# Fitting a minibinder to a GGDEF domain protein

How does a small helical binder hold a site made largely of loops? The surface in question, on a GGDEF domain-containing protein from an unclassified Mesorhizobium, mixes charged side chains, greasy ones and exposed backbone. A binder must cover the nonpolar patches while leaving the polar groups with partners.

Target sequence: MNRRALNSLYGERVFGPFMSVAMFDLDHFKRTNDIYGHPVGDRVLCRFAAVIKKYDRVGVDAFRLGGEEFALVMSRMTEDKAYDLASRIGVAFGTEVVPTPRGPLRSSVSGGIGFGKEDGSSLDEVLAEADRALYAAKNAGRNRVLVLDGKADGPALRSA

Starting binder, 63 residues: MSRREELLEAFRRLEERLLELGVNREEVRRSMEKARGYSVEELEEVIMFDAYMVEVYERRARR

Backbone model:
């Protein structure tokens, strides 16, 4: 599903405390295309999409937002379970190897999670939190999923 | 009626309530489709979360 579908399904949804969004961005994807060509890059995208599909369940919907960016809406899960699910997707993708004429290609993904609040959040609020956590994951060295704890002094980061 | 069938019906009623409260019809349809194969334990879990989501929606509606 794409960005239009995300907005159609969830644009007016109330996100409570058991509902969250993970945003994923494939690490160094432009470099992959530059070195190995777009057909290899497309295979890497397909591999990530296939990894996400293995975790399909009630309350989990995946969306491709851009060339290398994905969103996963997770509901009916505690924050710890949502973090575990997103972290497991990241770990599983990190074990994928794409054969190429230049040798085996290993890829990784960075992720960030935003959580709905007790009295409800909008999709945009949850996405903004997820985006901030994703930015932090990239700055912390990529290949990880992070959450923010919401402290006023700045994000407290949690890694696997 | 088996315990599993009772829980499926309870889940259906909660999903119908969420639809009435404004949850997207396709979200509800996808949830019902995926739940058809769920165990008793899986159904008990999603029912608990659905009941809480109904409370969130009803609380916001009262404002």
């Amino acid at each position: 599903m794409n960005r239009r579908a995300l907005n159609s399904l969830y644009g007016e949804r109330v996100f409570g405390p058991f509902m969250s969004v993970a945003m994923f961005d494939l690490d160094h994807f432009k470099r992959t295309n530059d070195i190995y060509g777009h057909p290899v890059g497309d295979r890497v995208l397909c591999r990530f999409a296939a990894v996400i599909k293995k975790y399909d369940r009630v309350g989990v919907d995946a969306f491709r937002l851009g060339g290398e960016e994905f969103a996963l809406v997770m509901s009916r899960m505690t924050e710890d379970k949502a973090y575990d699910l997103a972290s497991r997707i990241g770990v599983a993708f990190g074990t994928e190897v794409v054969p190429t004429p230049r040798g085996p290609l290993r890829s990784s993904v960075s992720g960030g999670i935003g959580f709905g609040k007790e009295d409800g959040s909008s999709l945009d609020e949850v996405l903004a939190e997820a985006d901030r956590a994703l930015y932090a994951a990239k700055n912390a060295g990529r290949n990880r999923v992070l959450v923010l704890d919401g402290k006023a002094d700045g994000p407290a980061l949690r890694s696997a | 009626m088996s315990r599993r069938e009772e829980l499926l019906e309870a889940f259906r009623r909660l999903e119908e309530r969420l639809l009435e409260l404004g949850v997207n019809r396709e979200e509800v349809r996808r949830s019902m489709e995926k739940a058809r194969g769920y165990s008793v334990e899986e159904l008990e879990e999603v029912i608990m979360f659905d009941a809480y989501m109904v409370e969130v929606y009803e609380r916001r509606a009262r404002r």

All structures and outcomes here are computed, not measured. Every mutation is in the binder, and each mutant is built from the running best and compared with it.

## The polar face of helix 2

Q: Suppose Arg30Lys, Glu45Tyr and Arg59His were present. Would the binder become a poorer one?

A: Yes, far poorer by prediction. In the starting design, Arg30 touches target Met1 and forms a salt bridge with target Asp61. Glu45 pairs with target Arg57, and Arg59 hydrogen-bonds to the backbone of target Glu118. The mutant cannot be placed reliably, so its contacts are unknown and no single mutation can be blamed.

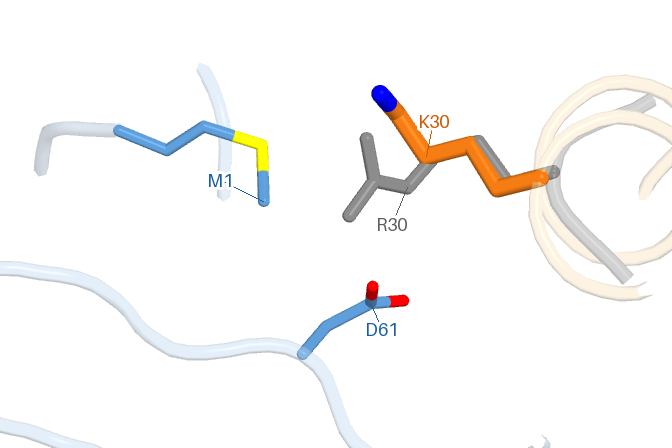
Arg30Lys near target Met1 and Asp61, with the old side chain gray, the new one orange and target residues blue. In every panel, a dashed line is a polar contact in that particular model; the discussion ignores those that don't recur across predictions.

Q: Would you tell me whether the Glu27Met mutant binds more tightly or more loosely than the running best?

A: Much more loosely, the prediction says. Glu27, in helix 2, lies against target Tyr10 and Arg13 and pairs with the arginine's charge. With methionine, no dependable complex emerges. The thioether is a poor partner for arginine, which suggests that this position needs a polar group.

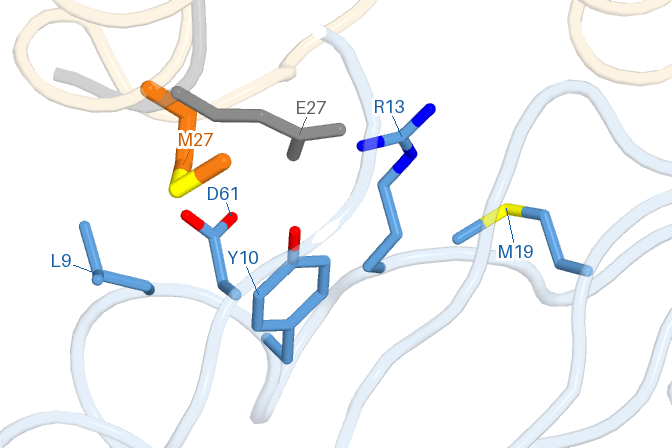
Glu27Met beside target Tyr10 and Arg13.

Q: Should Asn24Leu with Glu27Phe and Phe49Leu be considered a gain-of-binding mutant?

A: No, it is expected to lose binding heavily. Loop residue Asn24 touches target Leu9 and hydrogen-bonds to the backbone of target Ser8, a bond that leucine's side chain cannot make. Position 27 again loses its charge, and helix 3 loses the ring covering target Phe18, Arg76 and Met77. The mutant's placement is uncertain, and any of these losses could matter.

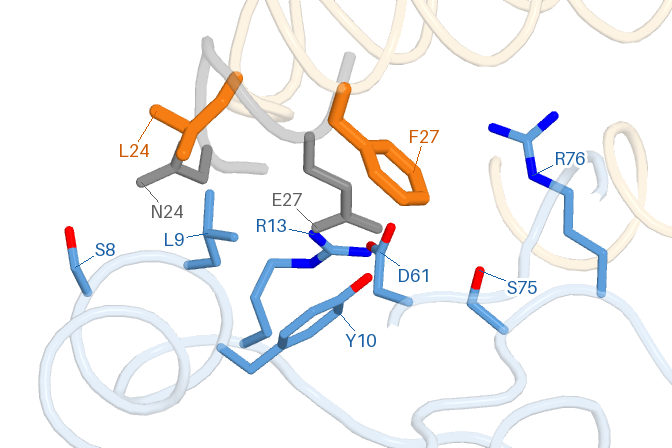
Glu27Phe and Asn24Leu near target Ser8, Leu9, Tyr10 and Arg13.

## The end of helix 3 and the flanks of the site

Q: Suppose Arg60Phe were present. Would the binder be poorer?

A: No, it is predicted to be better. Arg60 touches target Val14 and hydrogen-bonds to the backbone of target Asp119. Phenylalanine gives up that bond but rests against target Val14, Gly16 and Asp119, so a flat ring seems to suit these loops. Salt bridges also appear elsewhere, including one from binder Glu27 to target Arg76. This mutant becomes the running best.

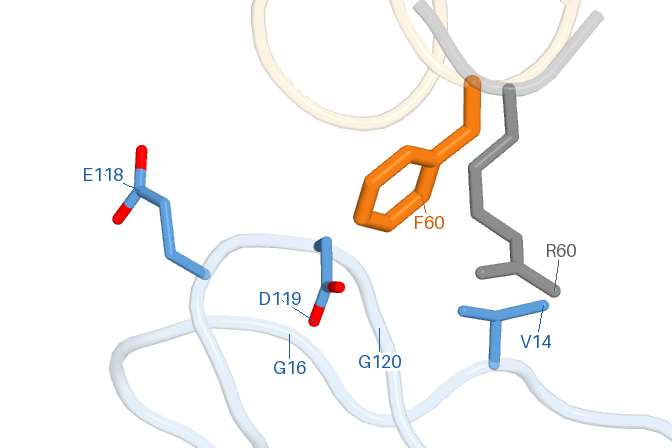
Arg60Phe among target Val14, Gly16 and Asp119.

Q: Does a mutant with Glu27Tyr, Tyr38Glu and Val56Trp bind more tightly or more loosely?

A: More tightly, as modelled. Tyr27 trades salt bridges for contact with target Tyr10, Arg13 and Arg76, plus hydrogen bonds to target Ser75 and Arg76. Glu38 keeps the old contact and backbone hydrogen bond with target Val58.

Val56 only grazes target Pro17, whereas Trp56 spreads across target Val14, Gly16, Pro17, Phe18, Glu118 and Gly120 and bonds to the Glu118 backbone. Both new rings plausibly help, though their shares cannot be separated. All three mutations carry forward.

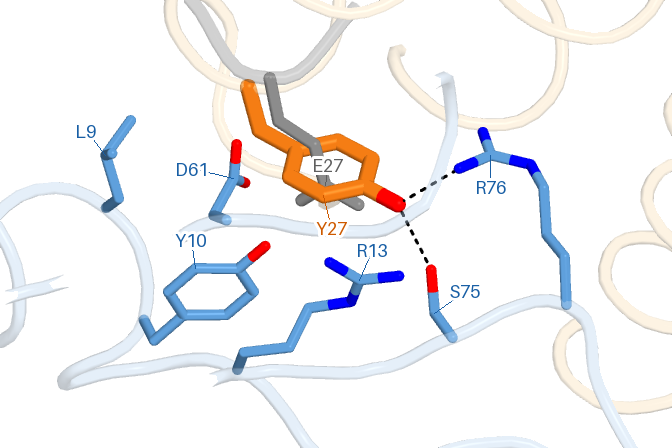
Glu27Tyr among target Tyr10, Arg13, Ser75 and Arg76.

Q: Does the combination of Phe11Met, Asn24Leu and Arg30Glu count as a gain of binding?

A: No, the computed loss is large, and no trustworthy arrangement is found. Phe11, in helix 1, normally touches target Val58, and Asn24 bonds to the target's Ser8 backbone. Glu30 would put a negative charge near target Asp61, where arginine supplies a positive one. Repulsion is a plausible contributor, but it is not tested alone.

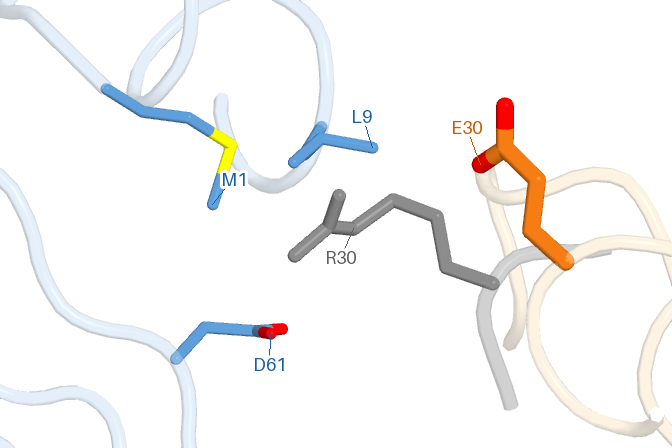
Arg30Glu, laid onto the earlier design's pose, near target Met1, Leu9 and Asp61.

## The binder's C-terminal arginines

Q: Suppose Arg63Thr were present. Would binding suffer?

A: No, predicted binding is about as good as before. The terminal arginine only brushes target Asp119, and threonine makes no lasting contact, so there is probably little to lose. The running best keeps Arg63.

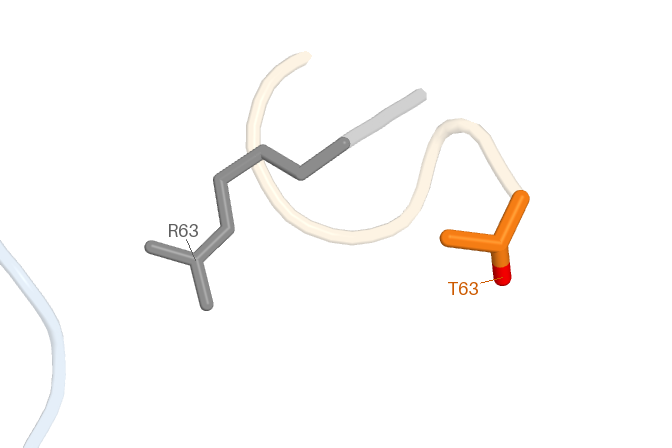
Arg63Thr, with the old binder laid onto the new pose and no target residue close enough to draw.

Q: Can you tell me whether Arg59Lys binds more tightly or more loosely?

A: Neither; it is expected to bind about as well. Arg59 now forms a salt bridge with target Glu118, which lysine does not maintain. Perhaps water competes well for these charges, leaving the pair worth little. The mutation is not kept.

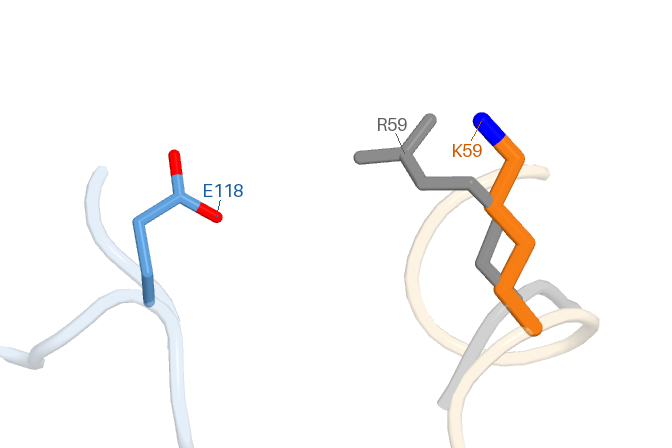
Arg59Lys near target Glu118.

## Around target Asp61 and Val14

Q: Should Arg30Trp with Lys34Ile and Tyr57Met be considered a gain-of-binding mutant?

A: No, a large loss is predicted, with no reliable placement on the target. Lys34, in helix 2, bridges target Asp56 and Asp61 and hydrogen-bonds to the backbone of target Arg57 and Val60. Isoleucine can do neither. Also gone are Arg30's charge and Tyr57's hydrogen bonds to target Arg13 and Val14. Leaving the acidic patch without a positive partner is a likely cost, although Lys34 is not isolated.

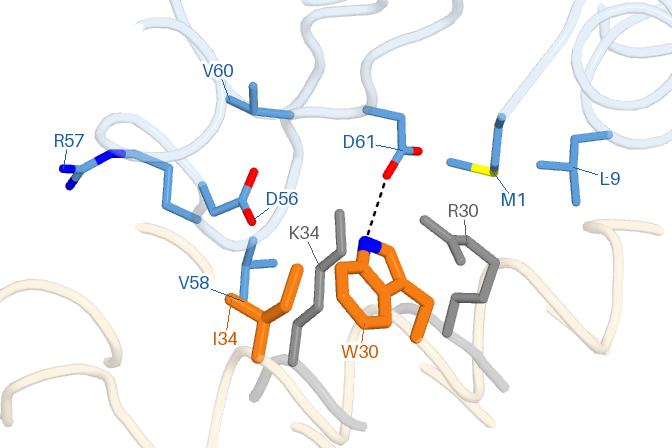
Lys34Ile and Arg30Trp near target Asp56, Arg57, Val60 and Asp61.

Q: Suppose Glu42Ile, Tyr57Glu and Phe60Tyr were present. Would this be a poorer binder?

A: No, it is modelled as about equal. Position 42 scarcely reaches target Arg57 either way, and Tyr60 touches target Val14 as phenylalanine does. Glu57 exchanges tyrosine's hydrogen bonds and ring contacts for a salt bridge with target Arg13, which may compensate. None of these mutations is kept.

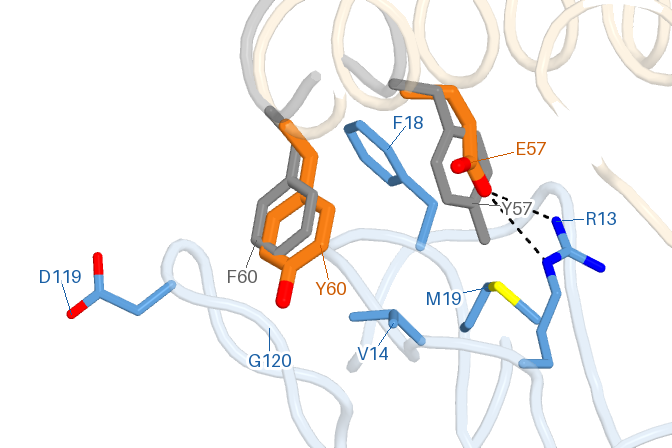
Tyr57Glu and Phe60Tyr near target Arg13, Val14 and Phe18.

Q: Does Arg30Leu bind more tightly or more loosely than the running best?

A: Neither, according to the prediction. Leucine loses the salt bridge to target Asp61 and only skims that residue and target Met1 and Leu9. The bridge therefore looks dispensable, possibly because binder Lys34 also serves that aspartate. Arg30 stays.

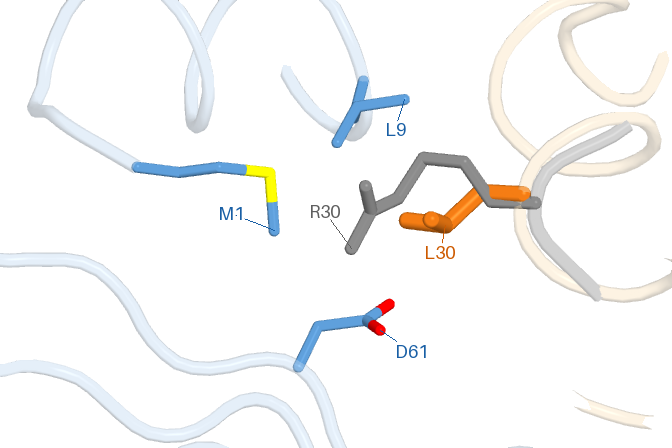
Arg30Leu near target Met1, Leu9 and Asp61.

Q: Is the mutant with Tyr52Asp, Trp56Val and Phe60Arg a gain-of-binding one?

A: No, computed binding falls sharply. Asp52 hardly reaches target Phe18, which tyrosine lies against. Val56 retains none of tryptophan's lasting contacts, while Arg60 still touches target Val14. Removing these rings together uncovers much of the target's loop surface, the likely reason for the loss.

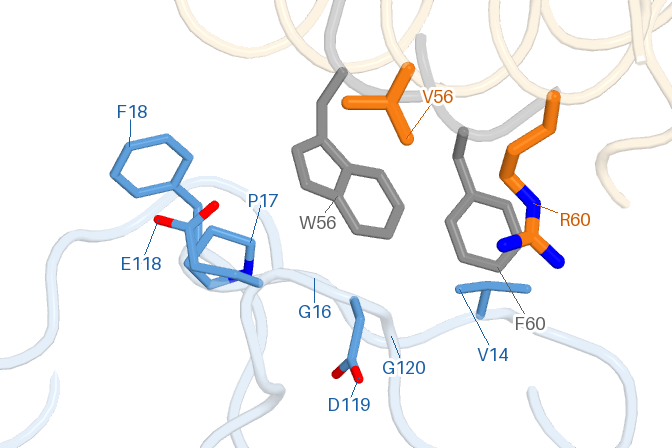
Trp56Val and Phe60Arg near target Val14, Gly16, Pro17, Phe18 and Glu118.

## Around target Val58 and Leu9

Q: Suppose Phe11Gly were present. Would the binder become poorer?

A: Yes, it is predicted to be poorer. Glycine abandons the contact with target Val58, and binder Tyr27, Lys34 and Phe49 each lose some contact too. Since glycine also tends to destabilize helices, the cost may include weaker support for the binder's fold.

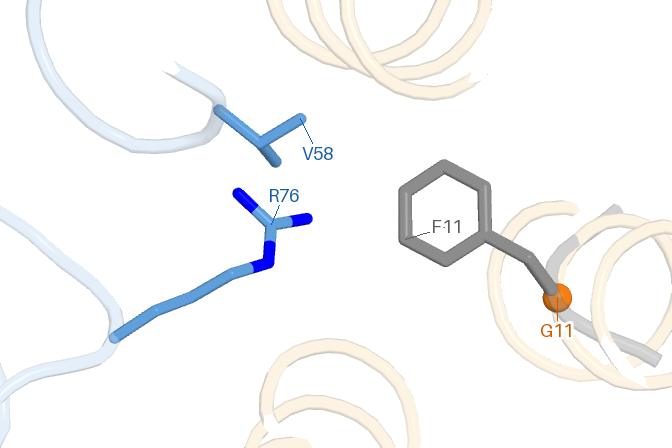
Phe11Gly near target Val58 and Arg76.

Q: Would you tell me whether Val40Asp with Val46Leu and Tyr52Leu binds more tightly or more loosely?

A: More tightly, by prediction. All three lie in helix 3. Leu46 keeps valine's contact with target Val58 and also reaches target Arg76. Leu52 still covers target Phe18, so a ring appears unnecessary there. Position 40 makes no lasting target contact before or after. Leu46's extra reach is a plausible explanation, but the gain belongs to the set, which becomes the running best.

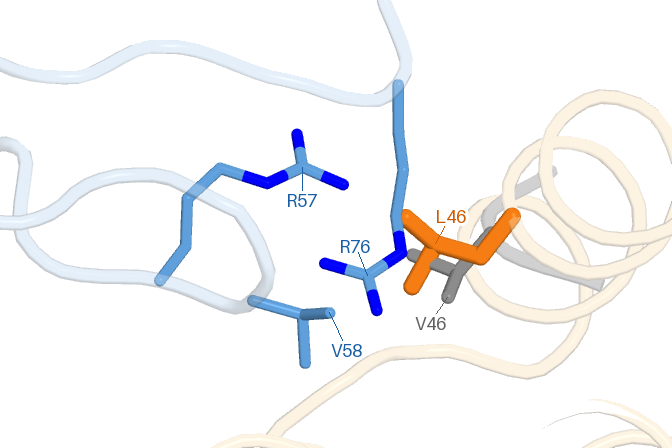
Val46Leu near target Arg57, Val58 and Arg76.

Q: Should Glu26Phe with Tyr27Asn and Ala35Leu be considered a gain of binding?

A: No, it is expected to lose binding. Phe26 touches target Leu9 as glutamate does, and Leu35 meets target Val58 more fully than alanine. Asn27 touches target Tyr10 and hydrogen-bonds to target Arg13 and the Leu9 backbone, but no longer reaches target Ser75 or Arg76. Binder Lys34 and Glu38 also lose interactions with target Arg57. Either asparagine's short reach or that disturbance could be responsible.

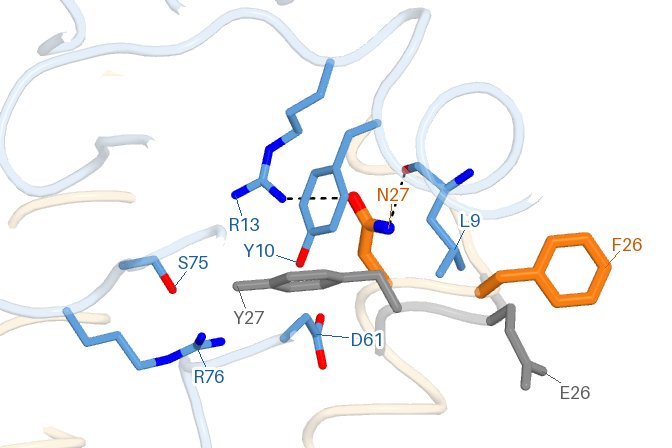
Tyr27Asn and Glu26Phe near target Leu9, Tyr10, Arg13, Ser75 and Arg76.

Q: Suppose Arg30Tyr were present. Would binding be poorer?

A: Yes, poorer in the model. Tyrosine keeps contact with target Met1 but loses target Leu9 and the Asp61 salt bridge. Leucine is tolerated without that bridge, so charge alone is an unlikely explanation. The bulky ring may unsettle its neighbours: binder Tyr27 stops lying against target Arg13 and Arg76, and binder Ser31 loses its hydrogen bond to the latter.

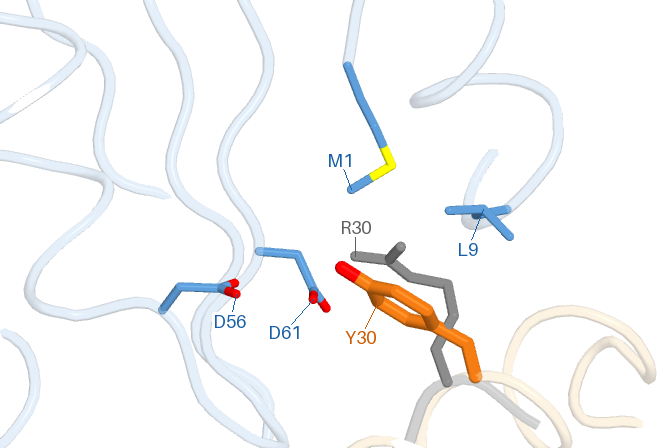
Arg30Tyr near target Met1, Leu9 and Asp61.

## The whole interface

The best design overall carries Glu27Tyr, Tyr38Glu, Val40Asp, Val46Leu, Tyr52Leu, Val56Trp and Arg60Phe. It is predicted to bind far better than the starting design, with a confidently modelled interface.

Final binder: MSRREELLEAFRRLEERLLELGVNREYVRRSMEKARGESDEELEELIMFDALMVEWYERFARR

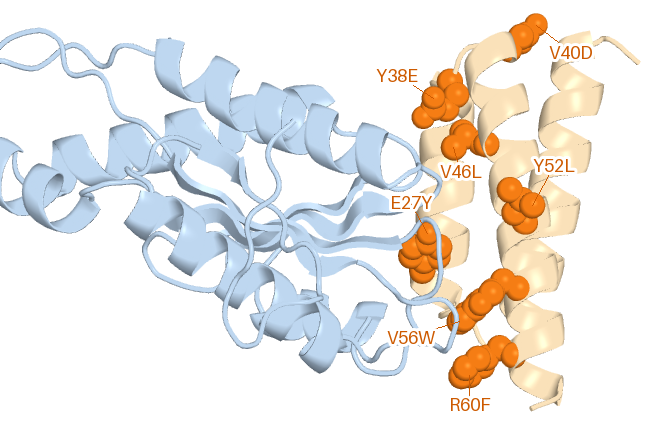
The final complex, with the target pale blue, the binder pale orange and side chains that differ from the start as orange spheres.

What does this target want? The predictions favor broad rings over the loops around target Val14 and Glu118, with tryptophan at binder position 56 and phenylalanine or perhaps tyrosine at 60. They favor nonpolar cover for target Val58, Phe18 and Arg76 from binder Phe11, Leu46, Phe49 and Leu52. Position 27 appears to need both reach and a polar tip, as tyrosine offers, and position 57 a polar partner for target Arg13.

The favored designs also retain binder Lys34 at the acidic patch, Asn24 against the target's backbone, and Glu15 and Asp50 paired with target Arg76, though none is tested alone. Position 30 accepts arginine or leucine, while 59 and 63 tolerate the changes tried. The predictions argue against methionine at 27, tyrosine at 30, glycine at 11, and stripping the rings from the end of helix 3.